A lysine clasped by two acids: hemerythrin and a small helical binder

Close to the start of the hemerythrin chain, in a flexible stretch before the first helix, a lysine reaches out toward solvent. It is the most distinctive feature of this site, because a binder can answer its positive charge with acids. The target is hemerythrin from Clostridiaceae, possibly one domain of a longer protein, from a family known for carrying oxygen on a pair of iron atoms. The binder is a 67-residue minibinder. Structures and outcomes here are all computed, not measured: each effect on binding is a call made from how a structure prediction model rated the interface.

Target sequence: MFKWKDEYSCNINEIDNQHKKLLEIGLKLSNIIKDKNDLDHYDEIIEVLRELKEYTIYHFKYEEDLMHRHGYKELNGHRLTHEIFVNKIIEIENKDIDENQQKVTIEILTFIADWIENHILKVDHMYKDFLNEKGVF
Starting binder sequence: QREQEIRDVIEDIQELGEILMMMMEENAEEIEEGGGEEELAFSPEEIMTVQRMFMNRMAELRRLLAQ

Predicted structure:
């Protein structure tokens, strides 16, 4: 999971680059789950959560600013999906991660994987043609 | 390209299947220790999400192999 596919492209270079970065962060979680050697992954999980939260806030602001500047009519609905994502990450951060490393890692990974299928391919692609028609590439 | 797509889908199926097994094992442990449904590590909804992702990959694999 978390490999770039051409179908993910919004035909906007900076958006595609930011989506690739989100996939890279997700791949770190996949590698943590695959590591069978009984090592403690607490620091890795905390760092991935921090990186994920900070980067998604940056990425969502970039998308929302782009939609706002060009008058995308569904901006408010799109913002709501972004708020739901960030609130979920904060919820996971508030859990007892050290005592529940596998559970938390699976929860984050499955949430991100599902988000990629539903948000990038369905919700972000809704602005693709509109922004391309405004000359955004 | 098609061969790489088939390999990528197979890897996804394997990974999702392993995750689903881990989720079910965690829930089984909670039940065995006397926990109720409110103490389950993963909700039915979370499990159904992974099952759906798994089934979607199985359908994609069948489509790719039928070409």
């Amino acid at each position: 999971m978390f490999k770039w596919k051409d179908e993910y492209s919004c035909n906007i270079n900076e958006i595609d680059n930011q989506h690739k970065k989100l996939l890279e962060i997700g791949l770190k979680l996949s590698n943590i789950i695959k590591d069978k050697n009984d090592l403690d992954h607490y620091d890795e999980i905390i760092e991935v959560l921090r990186e994920l939260k900070e980067y998604t806030i940056y990425h969502f602001k970039y998308e929302e600013d782009l939609m706002h500047r060009h008058g995308y009519k569904e901006l408010n609905g799109h913002r709501l999906t972004h708020e739901i994502f960030v609130n979920k990450i904060i919820e996971i951060e508030n859990k007892d991660i050290d005592e529940n490393q596998q559970k938390v890692t699976i929860e984050i990974l499955t949430f991100i994987a599902d988000w990629i299928e539903n948000h990038i391919l369905k919700v972000d692609h809704m602005y693709k043609d509109f922004l391309n028609e405004k000359g955004v590439f | 390209q098609r061969e790489q797509e088939i390999r990528d889908v197979i890897e996804d199926i394997q990974e999702l299947g392993e995750i689903l097994m881990m989720m079910m094992e965690e829930n089984a442990e909670e039940i065995e220790e006397g926990g109720g449904e409110e103490e389950l590590a993963f909700s039915p909804e979370e499990i159904m999400t992974v099952q759906r992702m798994f089934m979607n990959r199985m359908a994609e694999l069948r489509r790719l192999l039928a070409q």

The lysine is K3 of the target, and the binder's D8 and E11, both on its first helix, form salt bridges with it. Next to them, the side chains of D12 and E15 hydrogen-bond to the backbone of the target's M1. Further along that helix, M22 and M23 lie against the target's I106, M22 also touching I33, while E26 hydrogen-bonds to Q102. The loop brings A41 and F42 to K103, with F42 also on I106. On the second helix, T49, V50 and M53 cover the target's T110, A113 and D114, and R57 pairs with E117. All swaps below are in the binder, and each design is compared with the best design so far.

The first design carries A41S, in the loop. The predicted binding call against the target is no real change, so the swap is not kept. A41 rests on the target's K103, and so does S41. The two side chains are both small, which probably explains the tie.

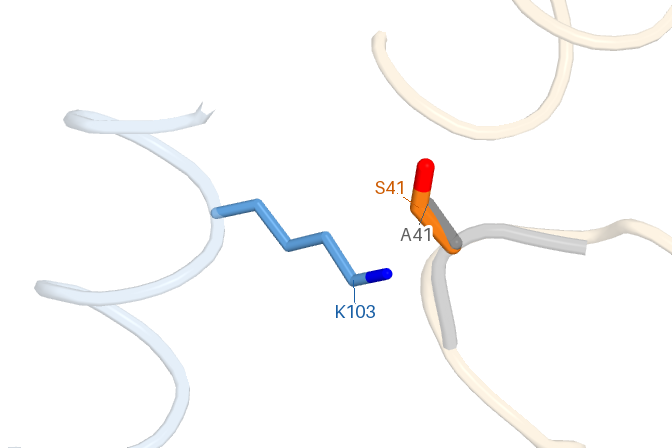
Close-up of A41S in the binder, old side chain gray and new one orange, with the target's K103 in blue. The close-ups each come from a single predicted structure, whose polar contacts are dashed; the text follows the consensus of the predictions, so the two can differ.

The next design carries E11R + E15A, on the first helix. The modelled consequence for complex formation is a large loss. E11 had paired with the target's K3, and E15 had bonded to the backbone of M1; the new side chains have no placement that can be trusted. Arginine near K3 sets like charges against each other, a likely part of the harm, though the two swaps are not separated.

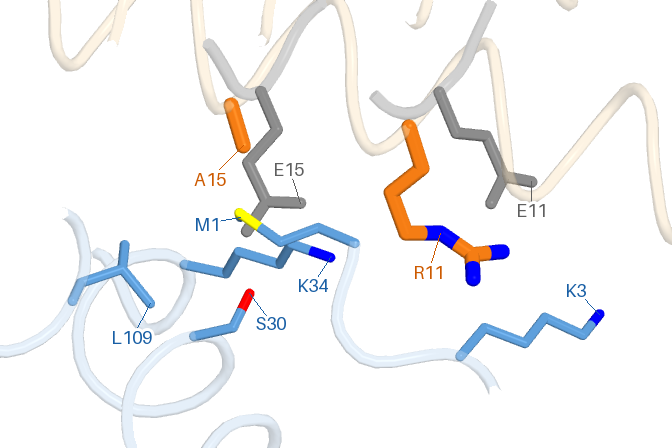
Close-up of E11R and E15A, with the target's M1, K3, S30, K34 and L109.

I19K, also on the first helix, comes next. In the model it seems to hurt binding badly. I19 makes only light contact with the target's M1, I106, L109 and T110, and where K19 would settle is uncertain. This swap stands alone, so the loss is its own: a charged side chain probably fits poorly in so greasy a spot.

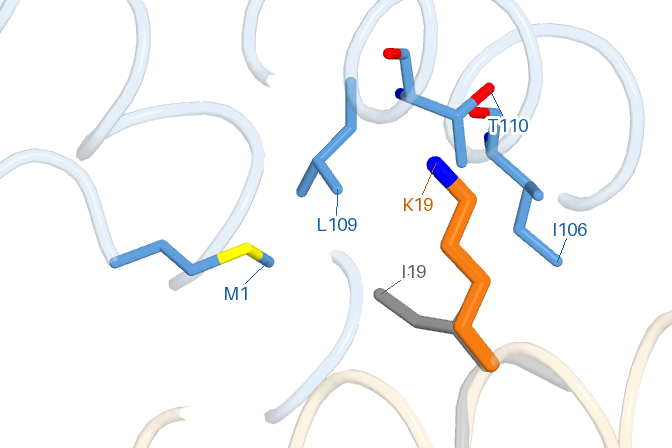
Close-up of I19K, laid onto the earlier design's pose, with the target's M1, I106, L109 and T110.

The next design combines D8E + D12T + E15K + R57H. Once these are made, the predicted interaction with the target is severely undermined. D8 had held K3, D12 and E15 had bonded to the backbone of M1, and R57 on the second helix had paired with E117. No replacement is reliably placed. D12T and E15K take two acids away from a lysine-rich part of the target, which may be costly, but four swaps share the result.

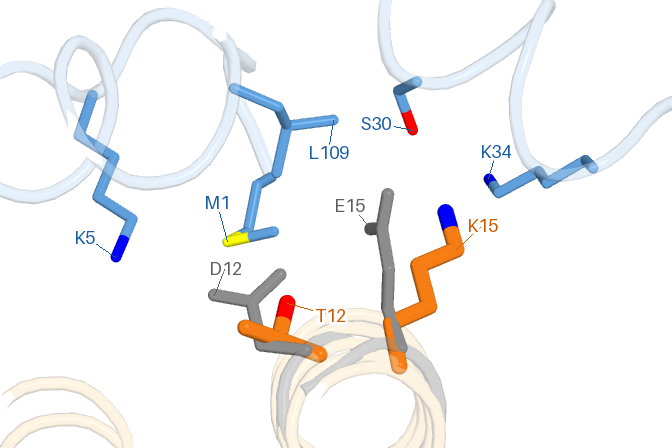
Close-up of D12T and E15K, laid onto the earlier design's pose, with the target's M1, K5, S30, K34 and L109.

E15K + E18D + E26D + F42Y follows. This variant is predicted to be a worse binder than the best design so far. E15 had reached the backbone of M1, E26 had reached Q102, and F42 had covered K103 and I106, while E18 had no steady partner. The new contacts cannot be read with confidence. E15K again reverses a charge near target lysines, one plausible cause among four.

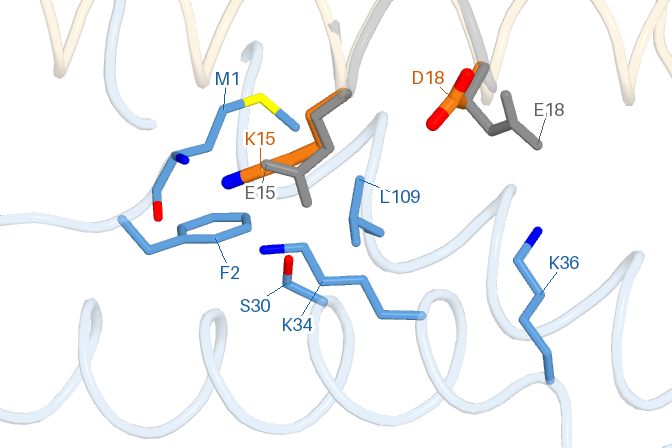
Close-up of E15K and E18D, laid onto the earlier design's pose, with the target's M1, F2, S30, K34, K36 and L109.

D12N is tried alone. Carrying it, the complex is predicted to be less stable than the best design so far. D12 touches the target's M1 and bonds to its backbone; N12 has no dependable position. Asparagine is nearly the same size but uncharged, so the negative charge itself probably matters here.

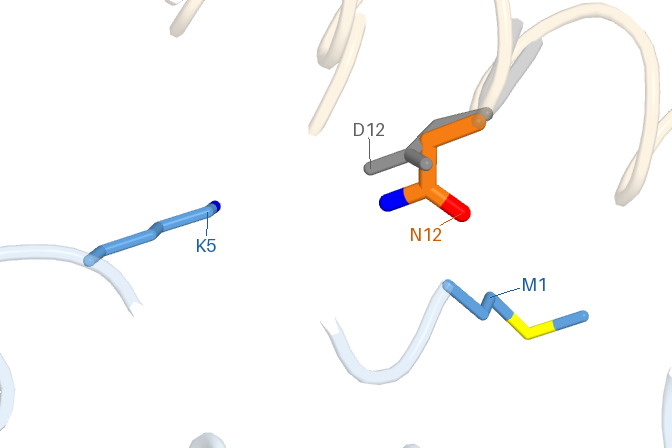
Close-up of D12N, with the target's M1 and K5.

The next design carries V9T + V50A + F54R. The predicted binding call is a large loss. Only V50, on the second helix, had a steady contact, against the target's T110; V9 and F54 had none. The model gives no trustworthy arrangement for the new residues. Alanine is smaller than valine and may cover T110 less well, but the contacts cannot say how much each swap contributes.

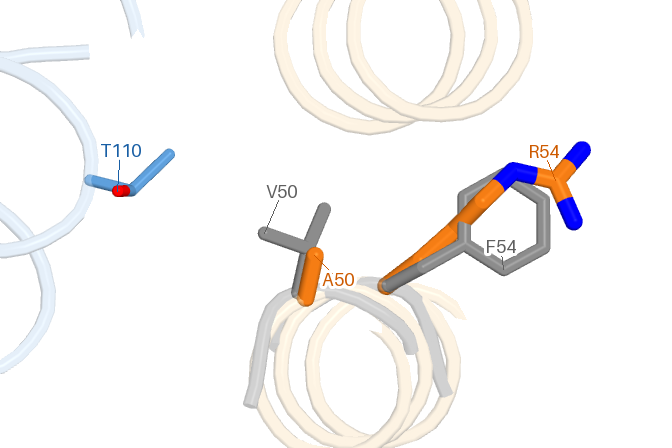
Close-up of V50A and F54R, laid onto the earlier design's pose, with the target's T110.

L16F + M23F + T49G comes next. Its modelled consequence for complex formation is a loss. L16 had rested on M1, M23 on I106 and T49 on D114, and none of the replacements is placed with confidence. Glycine has no side chain to offer D114, a possible reason, though the two bulkier phenylalanines may also be at fault.

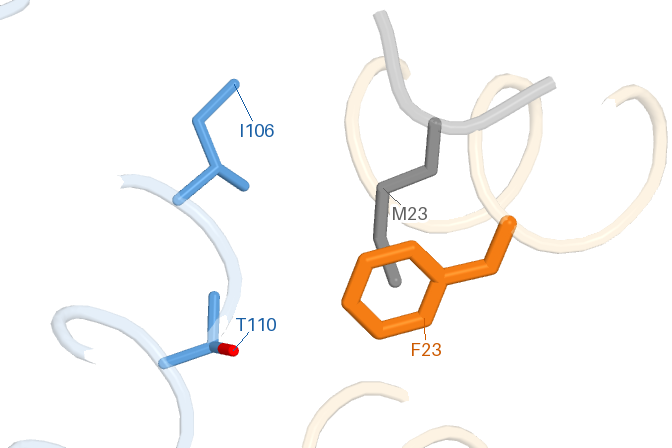
Close-up of M23F, with the target's I106 and T110.

E18L is made alone, midway along the first helix. It seems, by prediction, to help binding, and it is carried forward. E18 had no steady contact with the target, and L18 only brushes I33. So slight a touch explains little, though a greasy side chain probably suits the neighborhood of I33 better than a charged one.

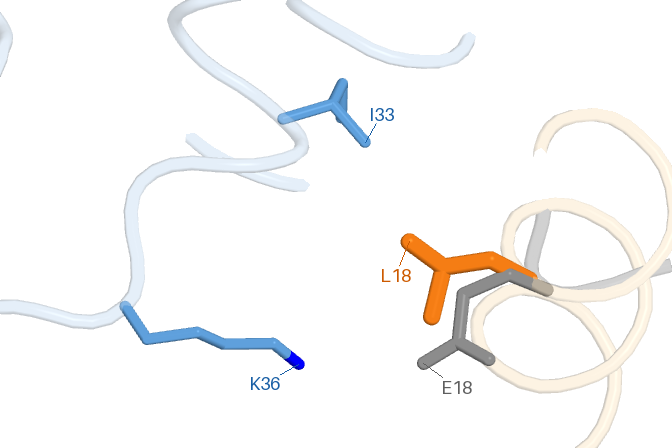
Close-up of E18L, with the target's I33 and K36.

To that design are added E15M + E26Q + F42W + R57Q. Once they are made, the predicted interaction with the target is undermined. In the best design so far, E15 also pairs with K34 and bonds to S30; M15 instead lies against S30, I33 and K34. Q26 keeps the bond to Q102, and W42 still covers K103 and I106, but Q57 loses E117. The lost charge pairs with K34 and E117 may account for some of the drop.

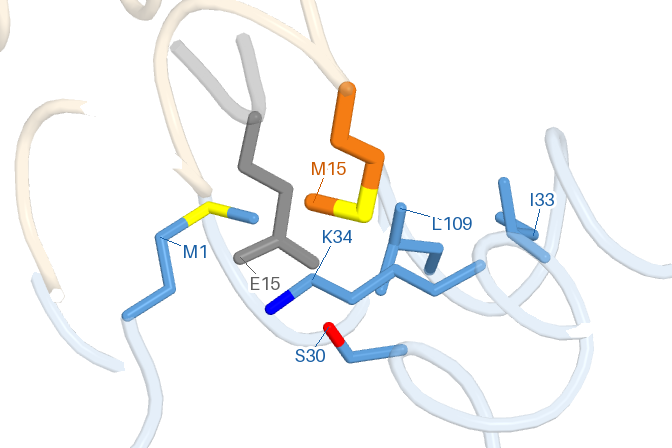
Close-up of E15M, with the target's M1, S30, I33, K34 and L109.

E26L + M53W follows, one swap on each helix. This variant is predicted to be a better binder than the previous best, and both swaps are kept. E26 gives up its bond to Q102, and L26 lies against Q102 and K103. M53 had touched A113 and D114; W53 adds T110 and a hydrogen bond to E117. The larger aromatic surface of tryptophan probably helps, but the two swaps are not tested apart.

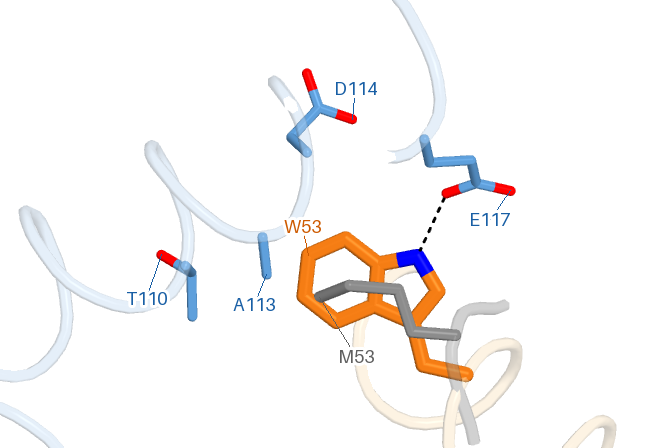
Close-up of M53W, with the target's T110, A113, D114 and E117.

M58Q + E60K comes next, near the end of the second helix. Carrying it, the complex is predicted to be about as stable as the best design so far, which stands. Q58, like M58, has no steady contact. K60 gains a salt bridge with the target's E7, while D8 gives up K3 and shifts to K5. The new charge pair may simply be offset by what is lost elsewhere.

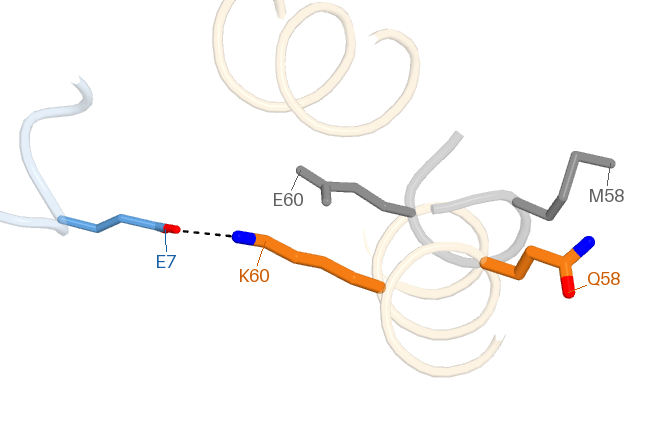
Close-up of M58Q and E60K, with the target's E7.

The next design carries D12E + L18K + F42R. The predicted binding call is a large loss. D12 had bonded to the backbone of M1, L18 had settled on I33, and F42 had covered K103 and I106; the replacements cannot be located reliably. R42 would bring a positive charge toward K103, a likely problem, but one of three changes.

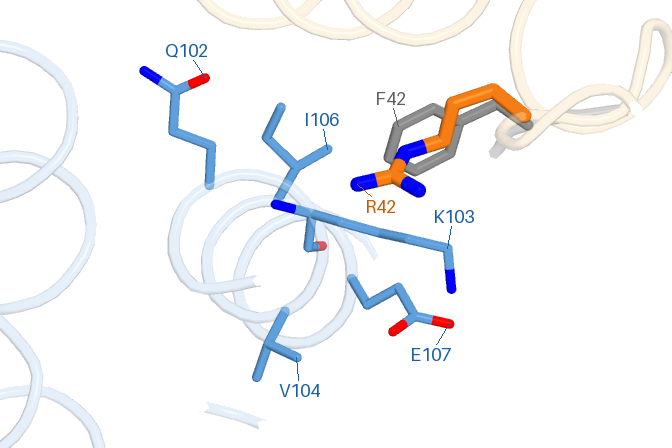
Close-up of F42R, laid onto the earlier design's pose, with the target's Q102, K103, V104, I106 and E107.

E15F + M22L + E45Q + M58Q is next. Its modelled consequence for complex formation is a gain, and all four swaps are carried forward. E15 loses its polar contacts with M1, S30 and K34, and F15 spreads over M1, S30, I33, K34 and L109. L22 keeps I106 but not I33 or Q102. Q45 and Q58 touch nothing steadily, as before. The broad nonpolar contact of F15 may outweigh the lost charge, though no single swap is isolated.

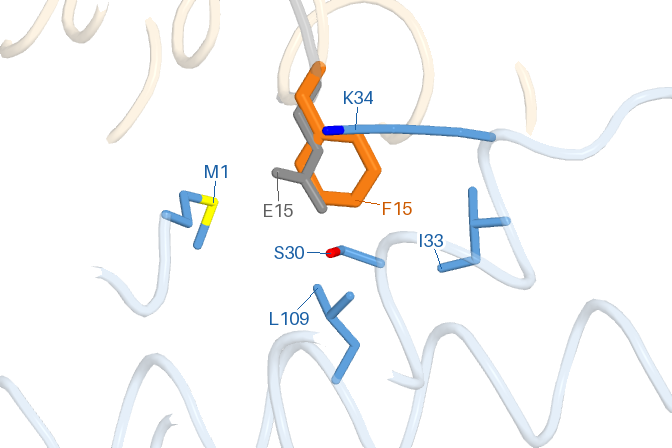
Close-up of E15F, with the target's M1, S30, I33, K34 and L109.

E25Q is made alone on the first helix. By prediction it seems not to matter for binding, and it is not kept. Neither E25 nor Q25 has a steady contact with the target, which fits the result.

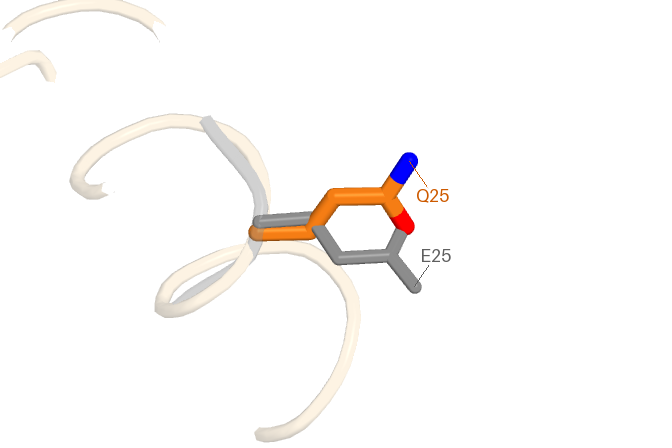
Close-up of E25Q, where no target residue is near enough to be drawn.

D8L + F42Q comes next. Once made, the predicted interaction with the target is severely undermined. D8 had held K3 by a salt bridge, and L8 only grazes it. F42 had covered K103 and I106, and Q42 scarcely meets either. Leucine cannot answer the charge of K3, and glutamine lacks an aromatic face; either could be responsible.

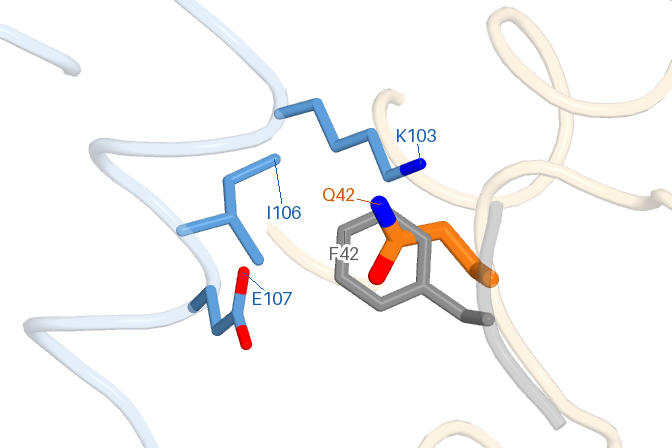
Close-up of F42Q, with the target's K103, I106 and E107.

The next design carries F15L + I19V + R57N. It is predicted to be a better binder than the previous best, and all three swaps are kept. F15 had covered five target residues; L15 touches F2 and S30. V19 keeps I33 but loses I106, while L18 gains I33 and K34. R57 had by now only a like-charged neighbor, K5, and N57 removes that clash, perhaps part of the benefit.

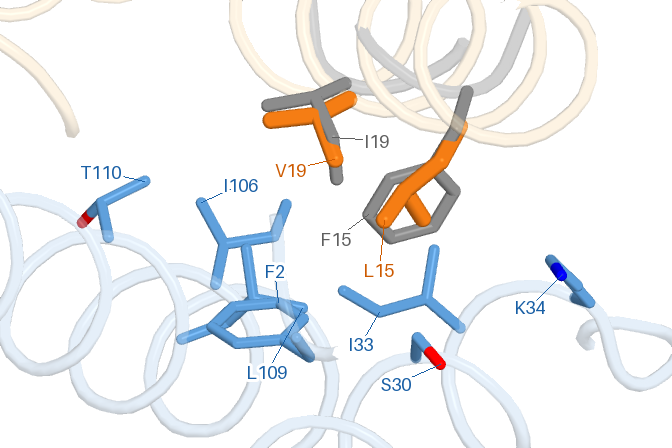
Close-up of F15L and I19V, with the target's F2, S30, I33, K34, I106, L109 and T110.

L22I is made alone. Carrying it, the complex is predicted to be about as stable as the best design so far, so L22 stays. Both side chains lie on Q102 and I106. Leucine and isoleucine are equal in size and greasiness, which probably explains the tie.

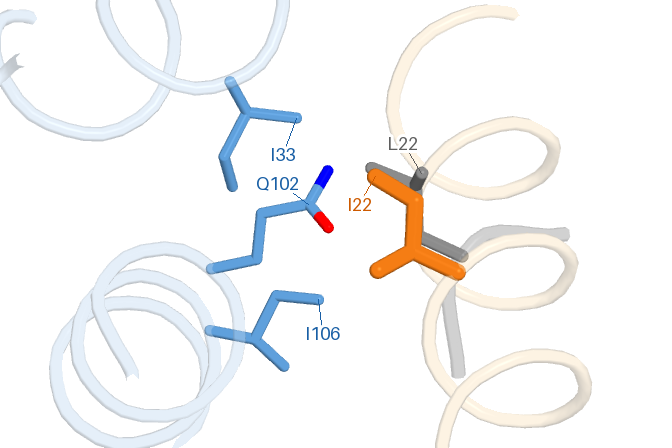
Close-up of L22I, with the target's I33, Q102 and I106.

Q4H + L15E + L26F + R52D follows. The predicted binding call is a large loss. E15 regains bonds to S30 and the backbone of M1, and F26 touches Q102, K103 and I106, so contacts at these positions are not lacking. R52, however, had paired with E117, and D52 has no steady contact. An acid facing E117 is a likely fault, but the four swaps are not separated.

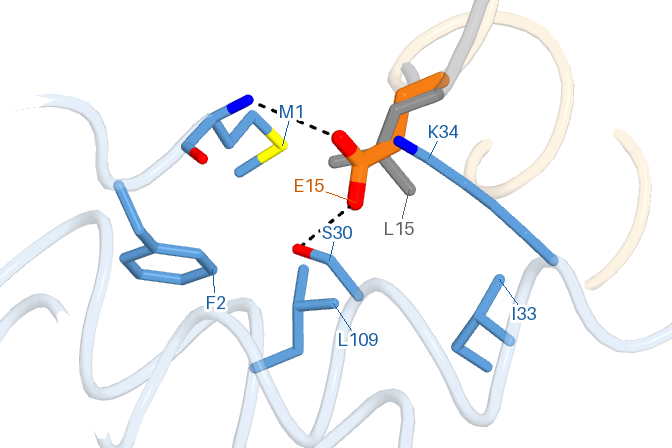
Close-up of L15E, with the target's M1, F2, S30, I33, K34 and L109.

The overall best is therefore the design with E15L + E18L + I19V + M22L + E26L + E45Q + M53W + R57N + M58Q, predicted to bind far better than the start.

Final binder sequence: QREQEIRDVIEDIQLLGLVLMLMMELNAEEIEEGGGEEELAFSPQEIMTVQRWFMNNQAELRRLLAQ

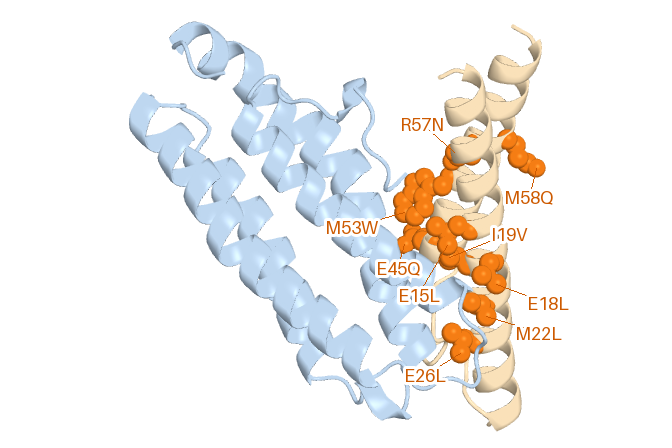
The whole final complex, target pale blue and binder pale orange, with the side chains that differ from the start as orange spheres.

What the predictions favor is an acidic patch beside a greasy stripe. Near the target's K3 and M1, keep D8, E11 and D12. The case is firmest for D12, where losing the charge alone is costly; at D8 and E11, replacements fail only in company. Along the first helix, facing I33 and I106, positions 18, 19 and 22 favor nonpolar side chains: E18L helps alone, I19K hurts alone, and leucine and isoleucine are interchangeable at 22. Leucine also sits in the best design at 15 and 26, but those positions were never tested singly, and methionine at 15 appeared in a losing group. In the loop, F42 is best left alone, since tyrosine, tryptophan, arginine and glutamine all came in losing groups, while A41 tolerates serine. On the second helix, W53 over T110, A113 and D114, with R52 paired to E117, looks favorable, though neither is proven separately. Avoid positive charge near the target's lysines and negative charge near E117. Expect little from swaps that touch nothing, such as E25Q, and do not count contacts as proof: some designs gain them and are still predicted to bind no better, or worse.